The starting design was an antibody Fv that had no reliably predicted way of sitting on its target, a bacterial toxin of the BrnT family. All structures and binding outcomes here were computed, not measured.

Target sequence: MPLYFFHWTEDIIEHLTLNGVSPDDFETVVMDEASEVTTSRSTGRPVRIGFTDDGRLLLCVFDWIDDQETEIEPRTAYEIHA

Starting design: VH: QVQLQESGPGLVKPSETLSLTCTVSGFSVSDFGLHWVRQAPGKGLEWLGVIDLGGFTVYNTPFTSRLTISVDTSKNQFSLKLSSVTAADTAVYYCARLGSGYFDHWGQGTLVTVSS VL: EIVLTQSPDFQSVTPKEKVTITCRASQSIHSWLHWYQQKPDQSPKLLIKHASTLASGIPSRFSGSGSGTDFTLTINSLEAEDAATYYCQQSFRKPWTFGQGTKLEIK

Folding the sequences together gives this model.
Amino acid sequence: MPLYFFHWTEDIIEHLTLNGVSPDDFETVVMDEASEVTTSRSTGRPVRIGFTDDGRLLLCVFDWIDDQETEIEPRTAYEIHA
Amino acid sequence: QVQLQESGPGLVKPSETLSLTCTVSGFSVSDFGLHWVRQAPGKGLEWLGVIDLGGFTVYNTPFTSRLTISVDTSKNQFSLKLSSVTAADTAVYYCARLGSGYFDHWGQGTLVTVSS
Amino acid sequence: EIVLTQSPDFQSVTPKEKVTITCRASQSIHSWLHWYQQKPDQSPKLLIKHASTLASGIPSRFSGSGSGTDFTLTINSLEAEDAATYYCQQSFRKPWTFGQGTKLEIK
């Protein structure tokens, strides 16, 4: 189980809330080892794709703040559909 | 249609382990996580914890050393074990399924009494 | 842990009156606040999701408002069947928490 530190700002929390994604949803997806690991084509940012507790498939985008990849700055997230 | 049903012994002795099963229908345990909530007689609702799709668990702070939530995909069931029980653990226990942060489906609850 | 404090704990009300119940969070939870109704010997029933969205099948006399730390559940023109205990619940951060409950009785 990876241990990450999430650095939330109020503007990012509000942005995700408008997309229907809570900080809890975001952290659940990013911390789940079953989530897909990829990168954003447009920005090169790290991406995790996985399910929330309620079964929604989310795409979660963030930055690594540190070189050791233990500290995360969330950027955006939204539900995706197959 | 989505249904959840708690089952298990209604009486547990102090210091023993409370063990409950949540049997679900209308959805697969491999597609949704499950939460457990309890309510002591005459008291409010208390969130106990969750197991998610990947088997990852999060427990409420007072229960981190005593609570185990697990899933059995072959039986389409979730389980709760609470060790070292006392009279303070007497409550109605609910399993509940989540919709976007809220509990849209609840079992009917089962009363567990902790008494010698 | 995010503490939710409801007010009042208990209210005796007359049918057809407007009833207001409040829930205050110990820190901002934005709109991640939900309301439940629980009648004696029954499971809780979802009323309002995400502060203000009426759940499916819930009468329009129920409404919710607020964001941040201060939230209100309103029953406009109370009916006898609305006698129950009402709980708020937050899903902003684990551990998820409930308010202590507000019991409504009919005079």

HC and LC mark the binder's heavy and light chains, each numbered sequentially rather than by an antibody scheme. Every step was compared with the parent, the best design up to that point.

The first replacement was HC Gly99Arg in CDR-H3, where the glycine had no dependable contacts to describe. This variant was predicted to be a stronger binder and became the parent. The arginine only grazed target Asp54, so direct contacts did not explain the gain. Replacing a flexible glycine may have steadied the loop.

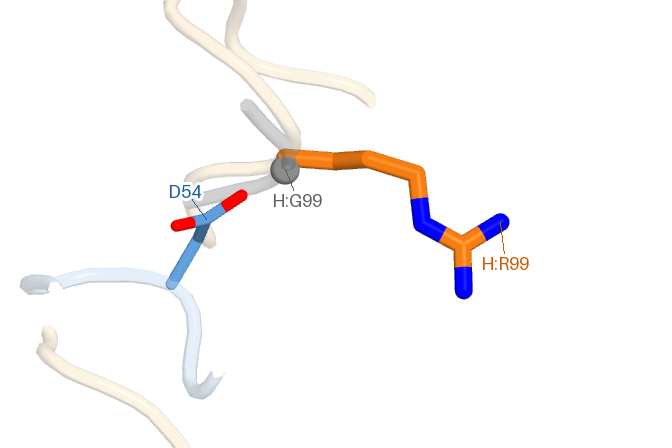
HC Gly99Arg near target Asp54, with the old side chain in gray, the new one in orange and target residues in blue. Here and below, any dashes link polar atoms that lie close in one sampled model; only those that persist from model to model count as bonds in the text.

LC Arg93Phe, in CDR-L3, replaced an arginine that formed a salt bridge with target Glu27. With it swapped in, the design ended up a far stronger predicted binder, and the replacement was kept. The phenylalanine lay against target Pro23 and Glu27, suggesting that this helical patch suited a broad ring better than a flexible, charged partner.

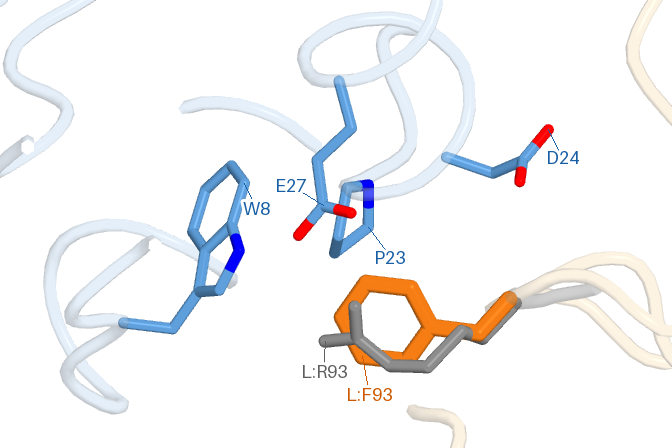
LC Arg93Phe with target Trp8, Pro23, Asp24 and Glu27.

HC Ser100Asn changed a CDR-H3 residue whose backbone hydrogen-bonded to target Asp54. When it went in, predicted affinity rose, giving a new parent. Asparagine kept that bond and added one to target Arg56, while HC Asp52 settled against target Asp53. These contacts may have helped in this parent without being essential.

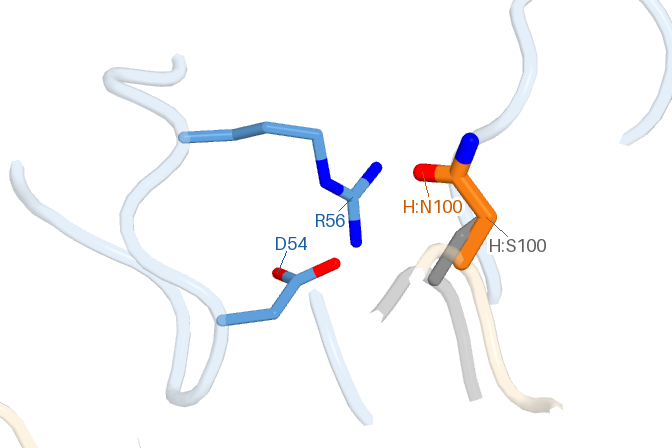
HC Ser100Asn with target Asp54 and Arg56.

HC Leu98Asp/LC Trp96Met altered both CDR3 loops, where the leucine had rested on target Asp54 and the tryptophan on target Asp24. The variant was predicted to be a far weaker binder than the parent and was dropped. It had no reliable pose. An aspartate facing another aspartate could have caused repulsion, and methionine could have lost the ring's packing, but the step did not separate the two effects.

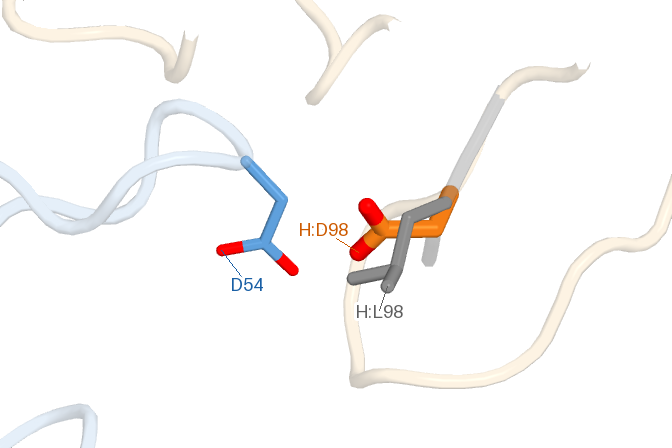
HC Leu98Asp, laid onto the parent's pose, near target Asp54.

Next came HC Asn100Val/LC Ser91Gly. The asparagine had bonded to target Asp54 and Arg56, while the CDR-L3 serine just brushed target Ser22. With both swapped in, the design ended up binding much like the parent in the prediction, so the parent stayed. Valine kept the backbone bond and nestled against target Gly20 and Arg56, glycine still brushed Ser22, and LC Lys94 gained packing on target Asp24. Packing may have stood in for the lost hydrogen bond.

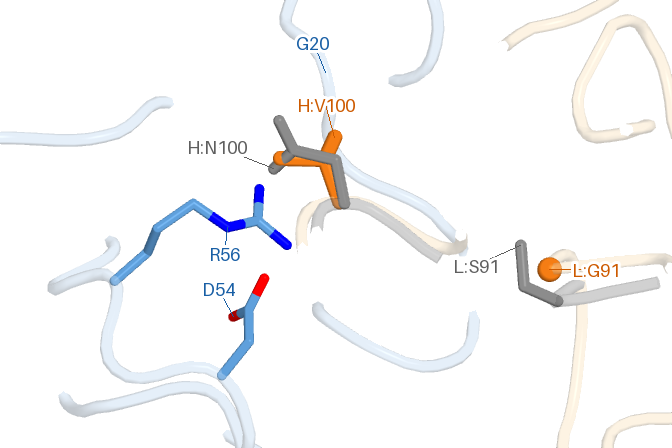
HC Asn100Val/LC Ser91Gly with target Gly20, Asp54 and Arg56.

HC Asp52Ser removed a CDR-H2 acid that lay against target Asp53. Predicted affinity held, and the replacement was not kept. Serine scarcely reached Asp53. LC Lys94 gained packing on target Asp24 and a hydrogen bond to target Thr28, but HC Leu53 lost its packing on target Gly55, as did LC Phe93 on Asp24. Any relief from separating two acids may have been offset by these losses.

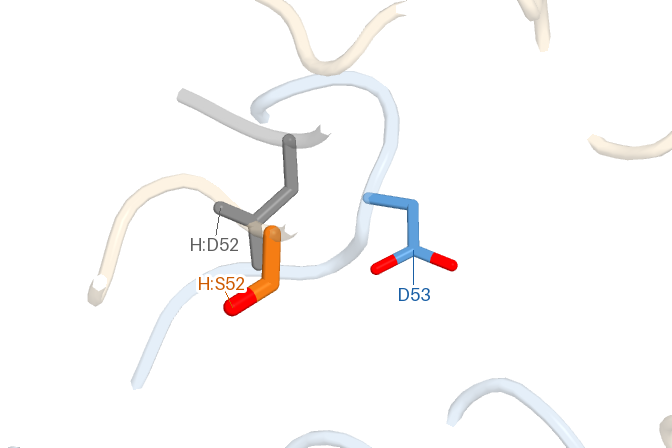
HC Asp52Ser beside target Asp53.

LC Trp32Val replaced a CDR-L1 tryptophan that hydrogen-bonded to target Thr17 and covered it along with Gly20, Val21 and Ser22. This variant was a far weaker predicted binder than the parent and was discarded. No trustworthy pose remained, probably because valine was too small to span that surface and had no side-chain hydrogen bond donor.

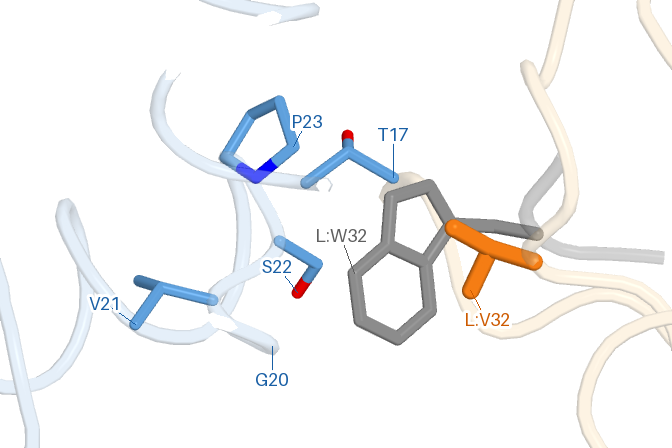
LC Trp32Val with target Thr17, Gly20, Val21, Ser22 and Pro23.

HC Phe32Lys/LC Phe93Trp changed a CDR-H1 ring that skimmed target Asp53 and Asp54, and the CDR-L3 ring that by then lay over target Pro23, Asp24 and Glu27. With the pair swapped in, modelled binding ended up about level, and the parent was retained. Both new side chains touched the same residues as before, although LC Phe92 lost its backbone bond to target Asp24. The patch under LC 93 seemed to accept either aromatic ring.

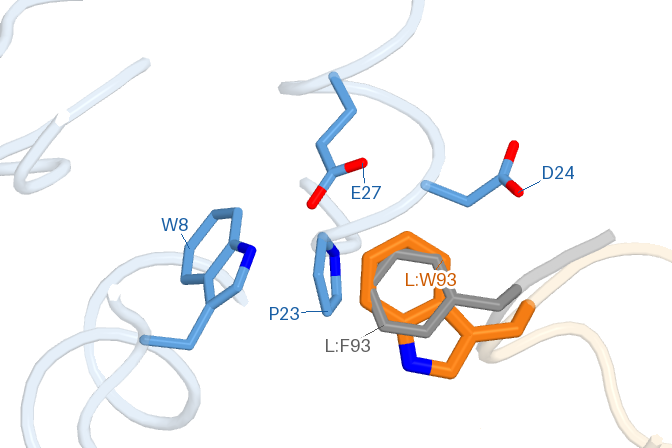
LC Phe93Trp with target Trp8, Pro23, Asp24 and Glu27.

LC Phe92His changed the neighboring CDR-L3 residue, which pressed on target Ile13 and Pro23 and shared a backbone-to-backbone hydrogen bond with Asp24. When it went in, predicted affinity fell sharply, and the parent stood. The variant could not be placed with confidence. A smaller, more polar ring was probably a poor match for those two hydrophobic side chains.

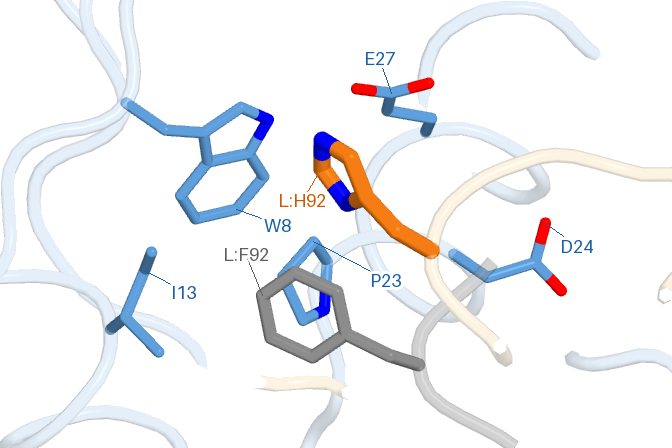
LC Phe92His with target Trp8, Ile13, Pro23, Asp24 and Glu27.

HC Gly54Arg/Phe56Asn changed CDR-H2, where the glycine had no consistent contact and the phenylalanine lightly touched target Asp32. The variant was predicted to be a stronger binder, and both replacements were carried forward. Arginine formed a salt bridge with Asp32, asparagine kept only the light touch, and HC Gly33 lost a backbone bond to target Asp53. The salt bridge was a plausible contributor, though neither replacement was tried alone.

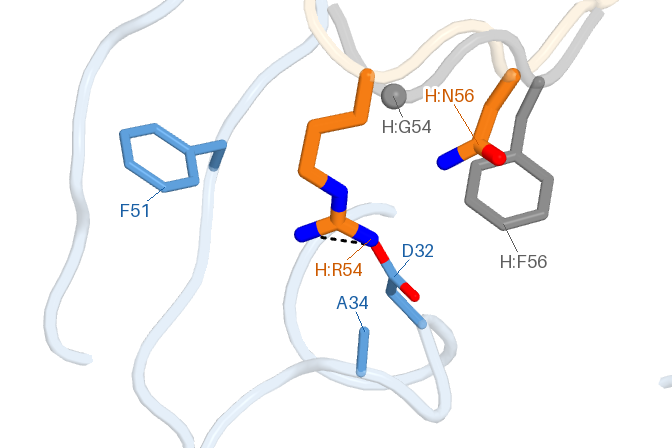
HC Gly54Arg/Phe56Asn with target Asp32, Ala34 and Phe51.

LC Lys94Glu reversed the charge of a CDR-L3 lysine that formed salt bridges with target Asp24 and Asp53, plus a backbone hydrogen bond to Asp24. With it swapped in, the design ended up a far weaker predicted binder and was set aside. It had no dependable pose, most likely because an acid between two acids turned attraction into repulsion.

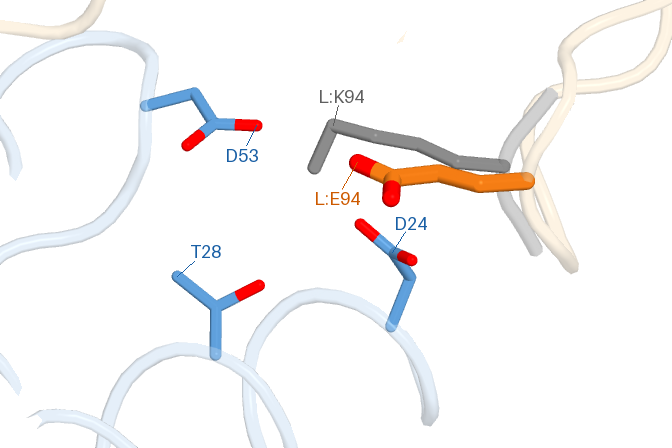
LC Lys94Glu, laid onto the parent's pose, with target Asp24, Thr28 and Asp53.

HC Asn100Ser restored the original serine in place of the asparagine bonded to target Asp54 and Arg56. Predicted affinity held, and the parent kept its asparagine. Serine retained only the backbone bond to Asp54, while HC Arg54 gained packing on target Phe51 and HC Leu53 lost it on target Gly55. The bond to Arg56 appeared dispensable here, a reminder that a replacement's value can depend on its surroundings.

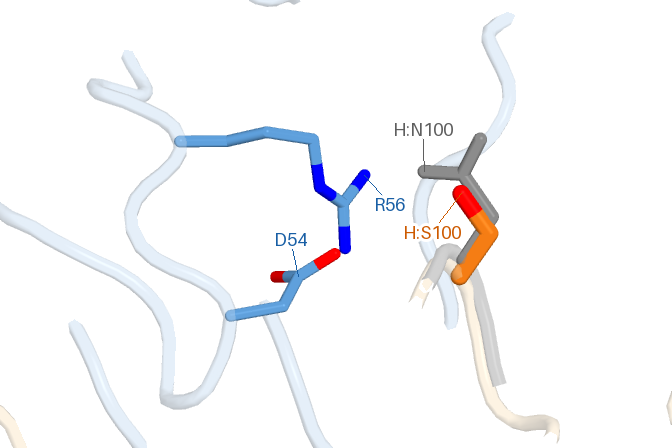
HC Asn100Ser with target Asp54 and Arg56.

HC Leu53Arg replaced a CDR-H2 leucine lying on the target's strand residues Phe51 and Gly55. The variant was little different from the parent in predicted binding and was not adopted. Arginine packed against Phe51 alone, and HC Gly33 regained its backbone bond to target Asp53. The arginine's long stem may have done part of the leucine's job.

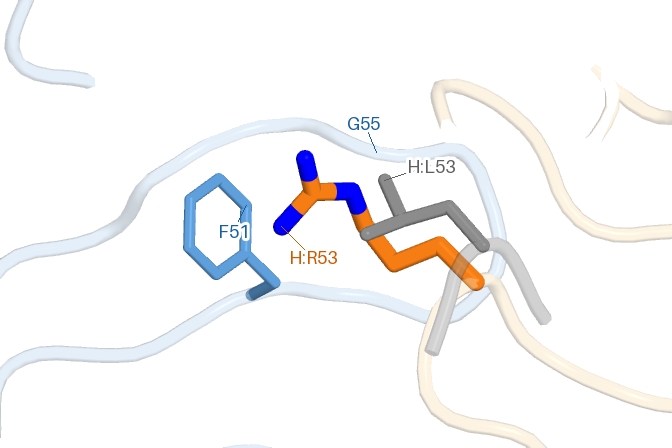
HC Leu53Arg with target Phe51 and Gly55.

HC Arg99His revisited the CDR-H3 arginine that grazed target Asp54. With histidine swapped in, computed binding ended up much like that of the parent, which stayed. Histidine made the same marginal contact, suggesting that a full positive charge was not needed here.

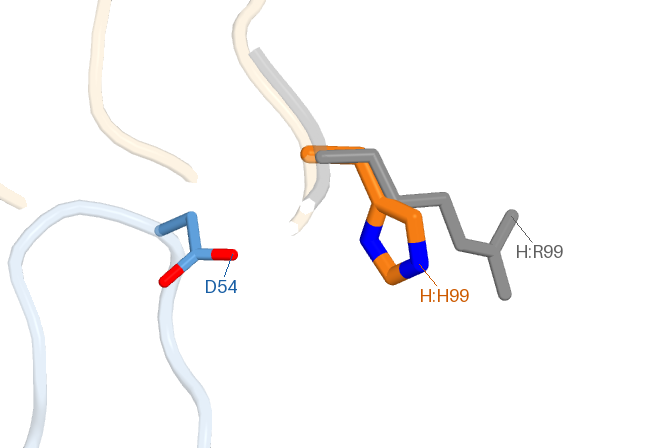
HC Arg99His near target Asp54.

HC Phe32Gln replaced the CDR-H1 phenylalanine, which now skimmed only target Asp54. When it went in, predicted affinity held, leaving the parent unchanged. Glutamine packed against Asp54, and HC Gly33 regained its bond to target Asp53. However, HC Leu53, HC Leu98 and LC His30 lost their packing on target Gly55, Asp54 and Glu10, respectively, so gains and losses may have cancelled.

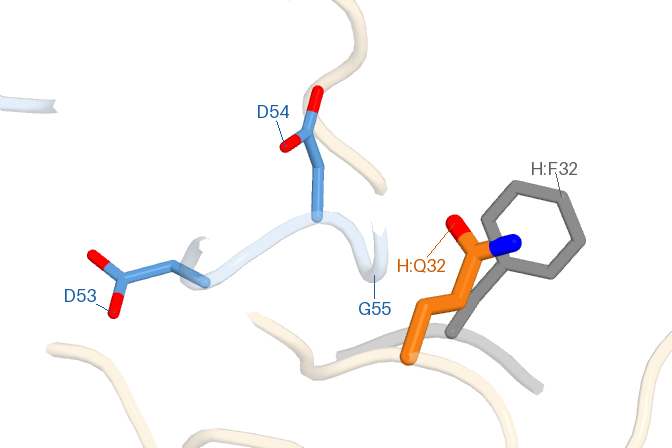
HC Phe32Gln with target Asp53, Asp54 and Gly55.

HC Leu53Gln/Leu98His put polar residues in place of two leucines, the first on target Phe51 and Gly55, the second on target Asp54. This variant was predicted to bind about as well as the parent and was not kept. Glutamine hydrogen-bonded to the backbone of target Thr52, while histidine bonded to target Asp53 and lay against it and Asp54. Among other shifts, HC Gly33 and His35 gained bonds to Asp53 and the charge of HC Asp52 no longer crowded it, but LC His30 and Phe93 lost some packing. More hydrogen bonds brought no clear benefit, perhaps because polar groups must shed water to form them.

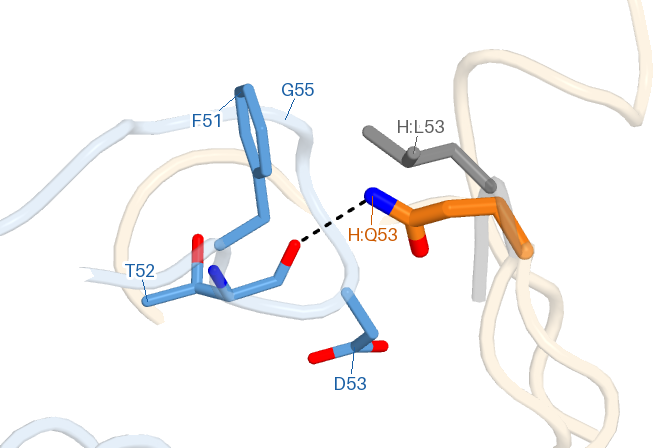
HC Leu53Gln with target Phe51, Thr52, Asp53 and Gly55.

LC Phe93Arg returned the original arginine to the position covering target Pro23, Asp24 and Glu27. With it swapped in, the design ended up a weaker predicted binder, so phenylalanine stayed. The salt bridge to Glu27 came back, but the ring's packing was gone, and LC His30 no longer rested on target Glu10. Again, covering this patch seemed worth more than pairing with its charge.

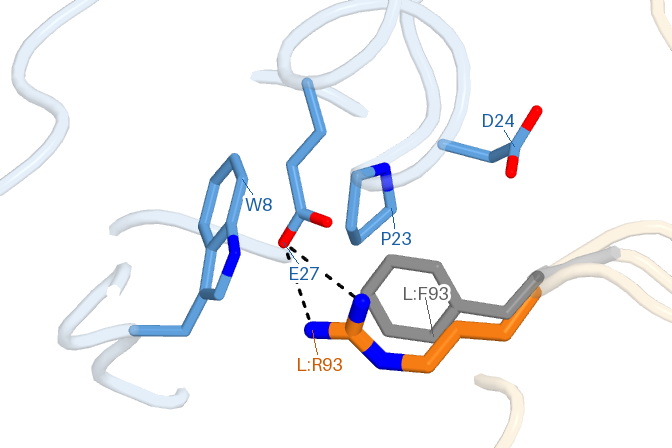
LC Phe93Arg with target Trp8, Pro23, Asp24 and Glu27.

The best design overall carried HC Gly54Arg/Phe56Asn/Gly99Arg/Ser100Asn and LC Arg93Phe. It was predicted to bind far better than the start, with a confidently modelled interface.

Final design: VH: QVQLQESGPGLVKPSETLSLTCTVSGFSVSDFGLHWVRQAPGKGLEWLGVIDLRGNTVYNTPFTSRLTISVDTSKNQFSLKLSSVTAADTAVYYCARLRNGYFDHWGQGTLVTVSS VL: EIVLTQSPDFQSVTPKEKVTITCRASQSIHSWLHWYQQKPDQSPKLLIKHASTLASGIPSRFSGSGSGTDFTLTINSLEAEDAATYYCQQSFFKPWTFGQGTKLEIK

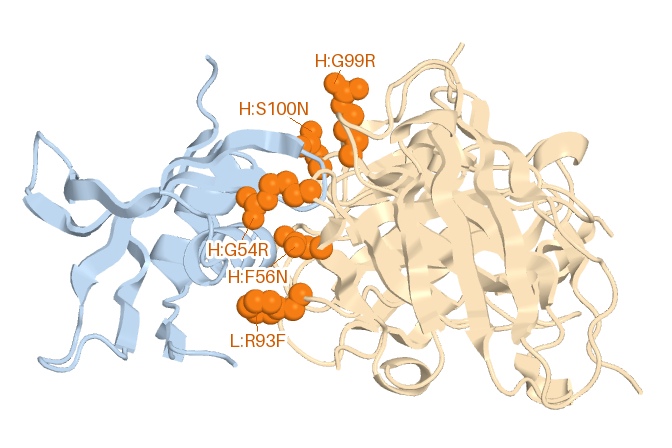
The whole final complex, with the target in pale blue, the binder in pale orange and side chains that differ from the start as orange spheres.

For this target, the predictions favored an aromatic light-chain surface: LC Trp32 over target Thr17 and the adjoining loop, LC Phe92 on target Ile13 and Pro23, and phenylalanine or tryptophan at LC 93 over target Pro23 and Glu27. They also favored positive side chains that reached the target's acids, namely LC Lys94 between Asp24 and Asp53, and probably HC Arg54 beside Asp32.

The heavy chain's other contacts were more forgiving. HC 100 kept its backbone bond to target Asp54 with every side chain tried, HC 99 accepted arginine or histidine, and HC 32, 52 and 53 tolerated quite different residues. The predictions argued against shrinking LC Trp32, making LC 92 or 93 polar, and placing an acid at LC 94. They also disfavored an acid at HC 98 combined with the loss of LC Trp96 from target Asp24.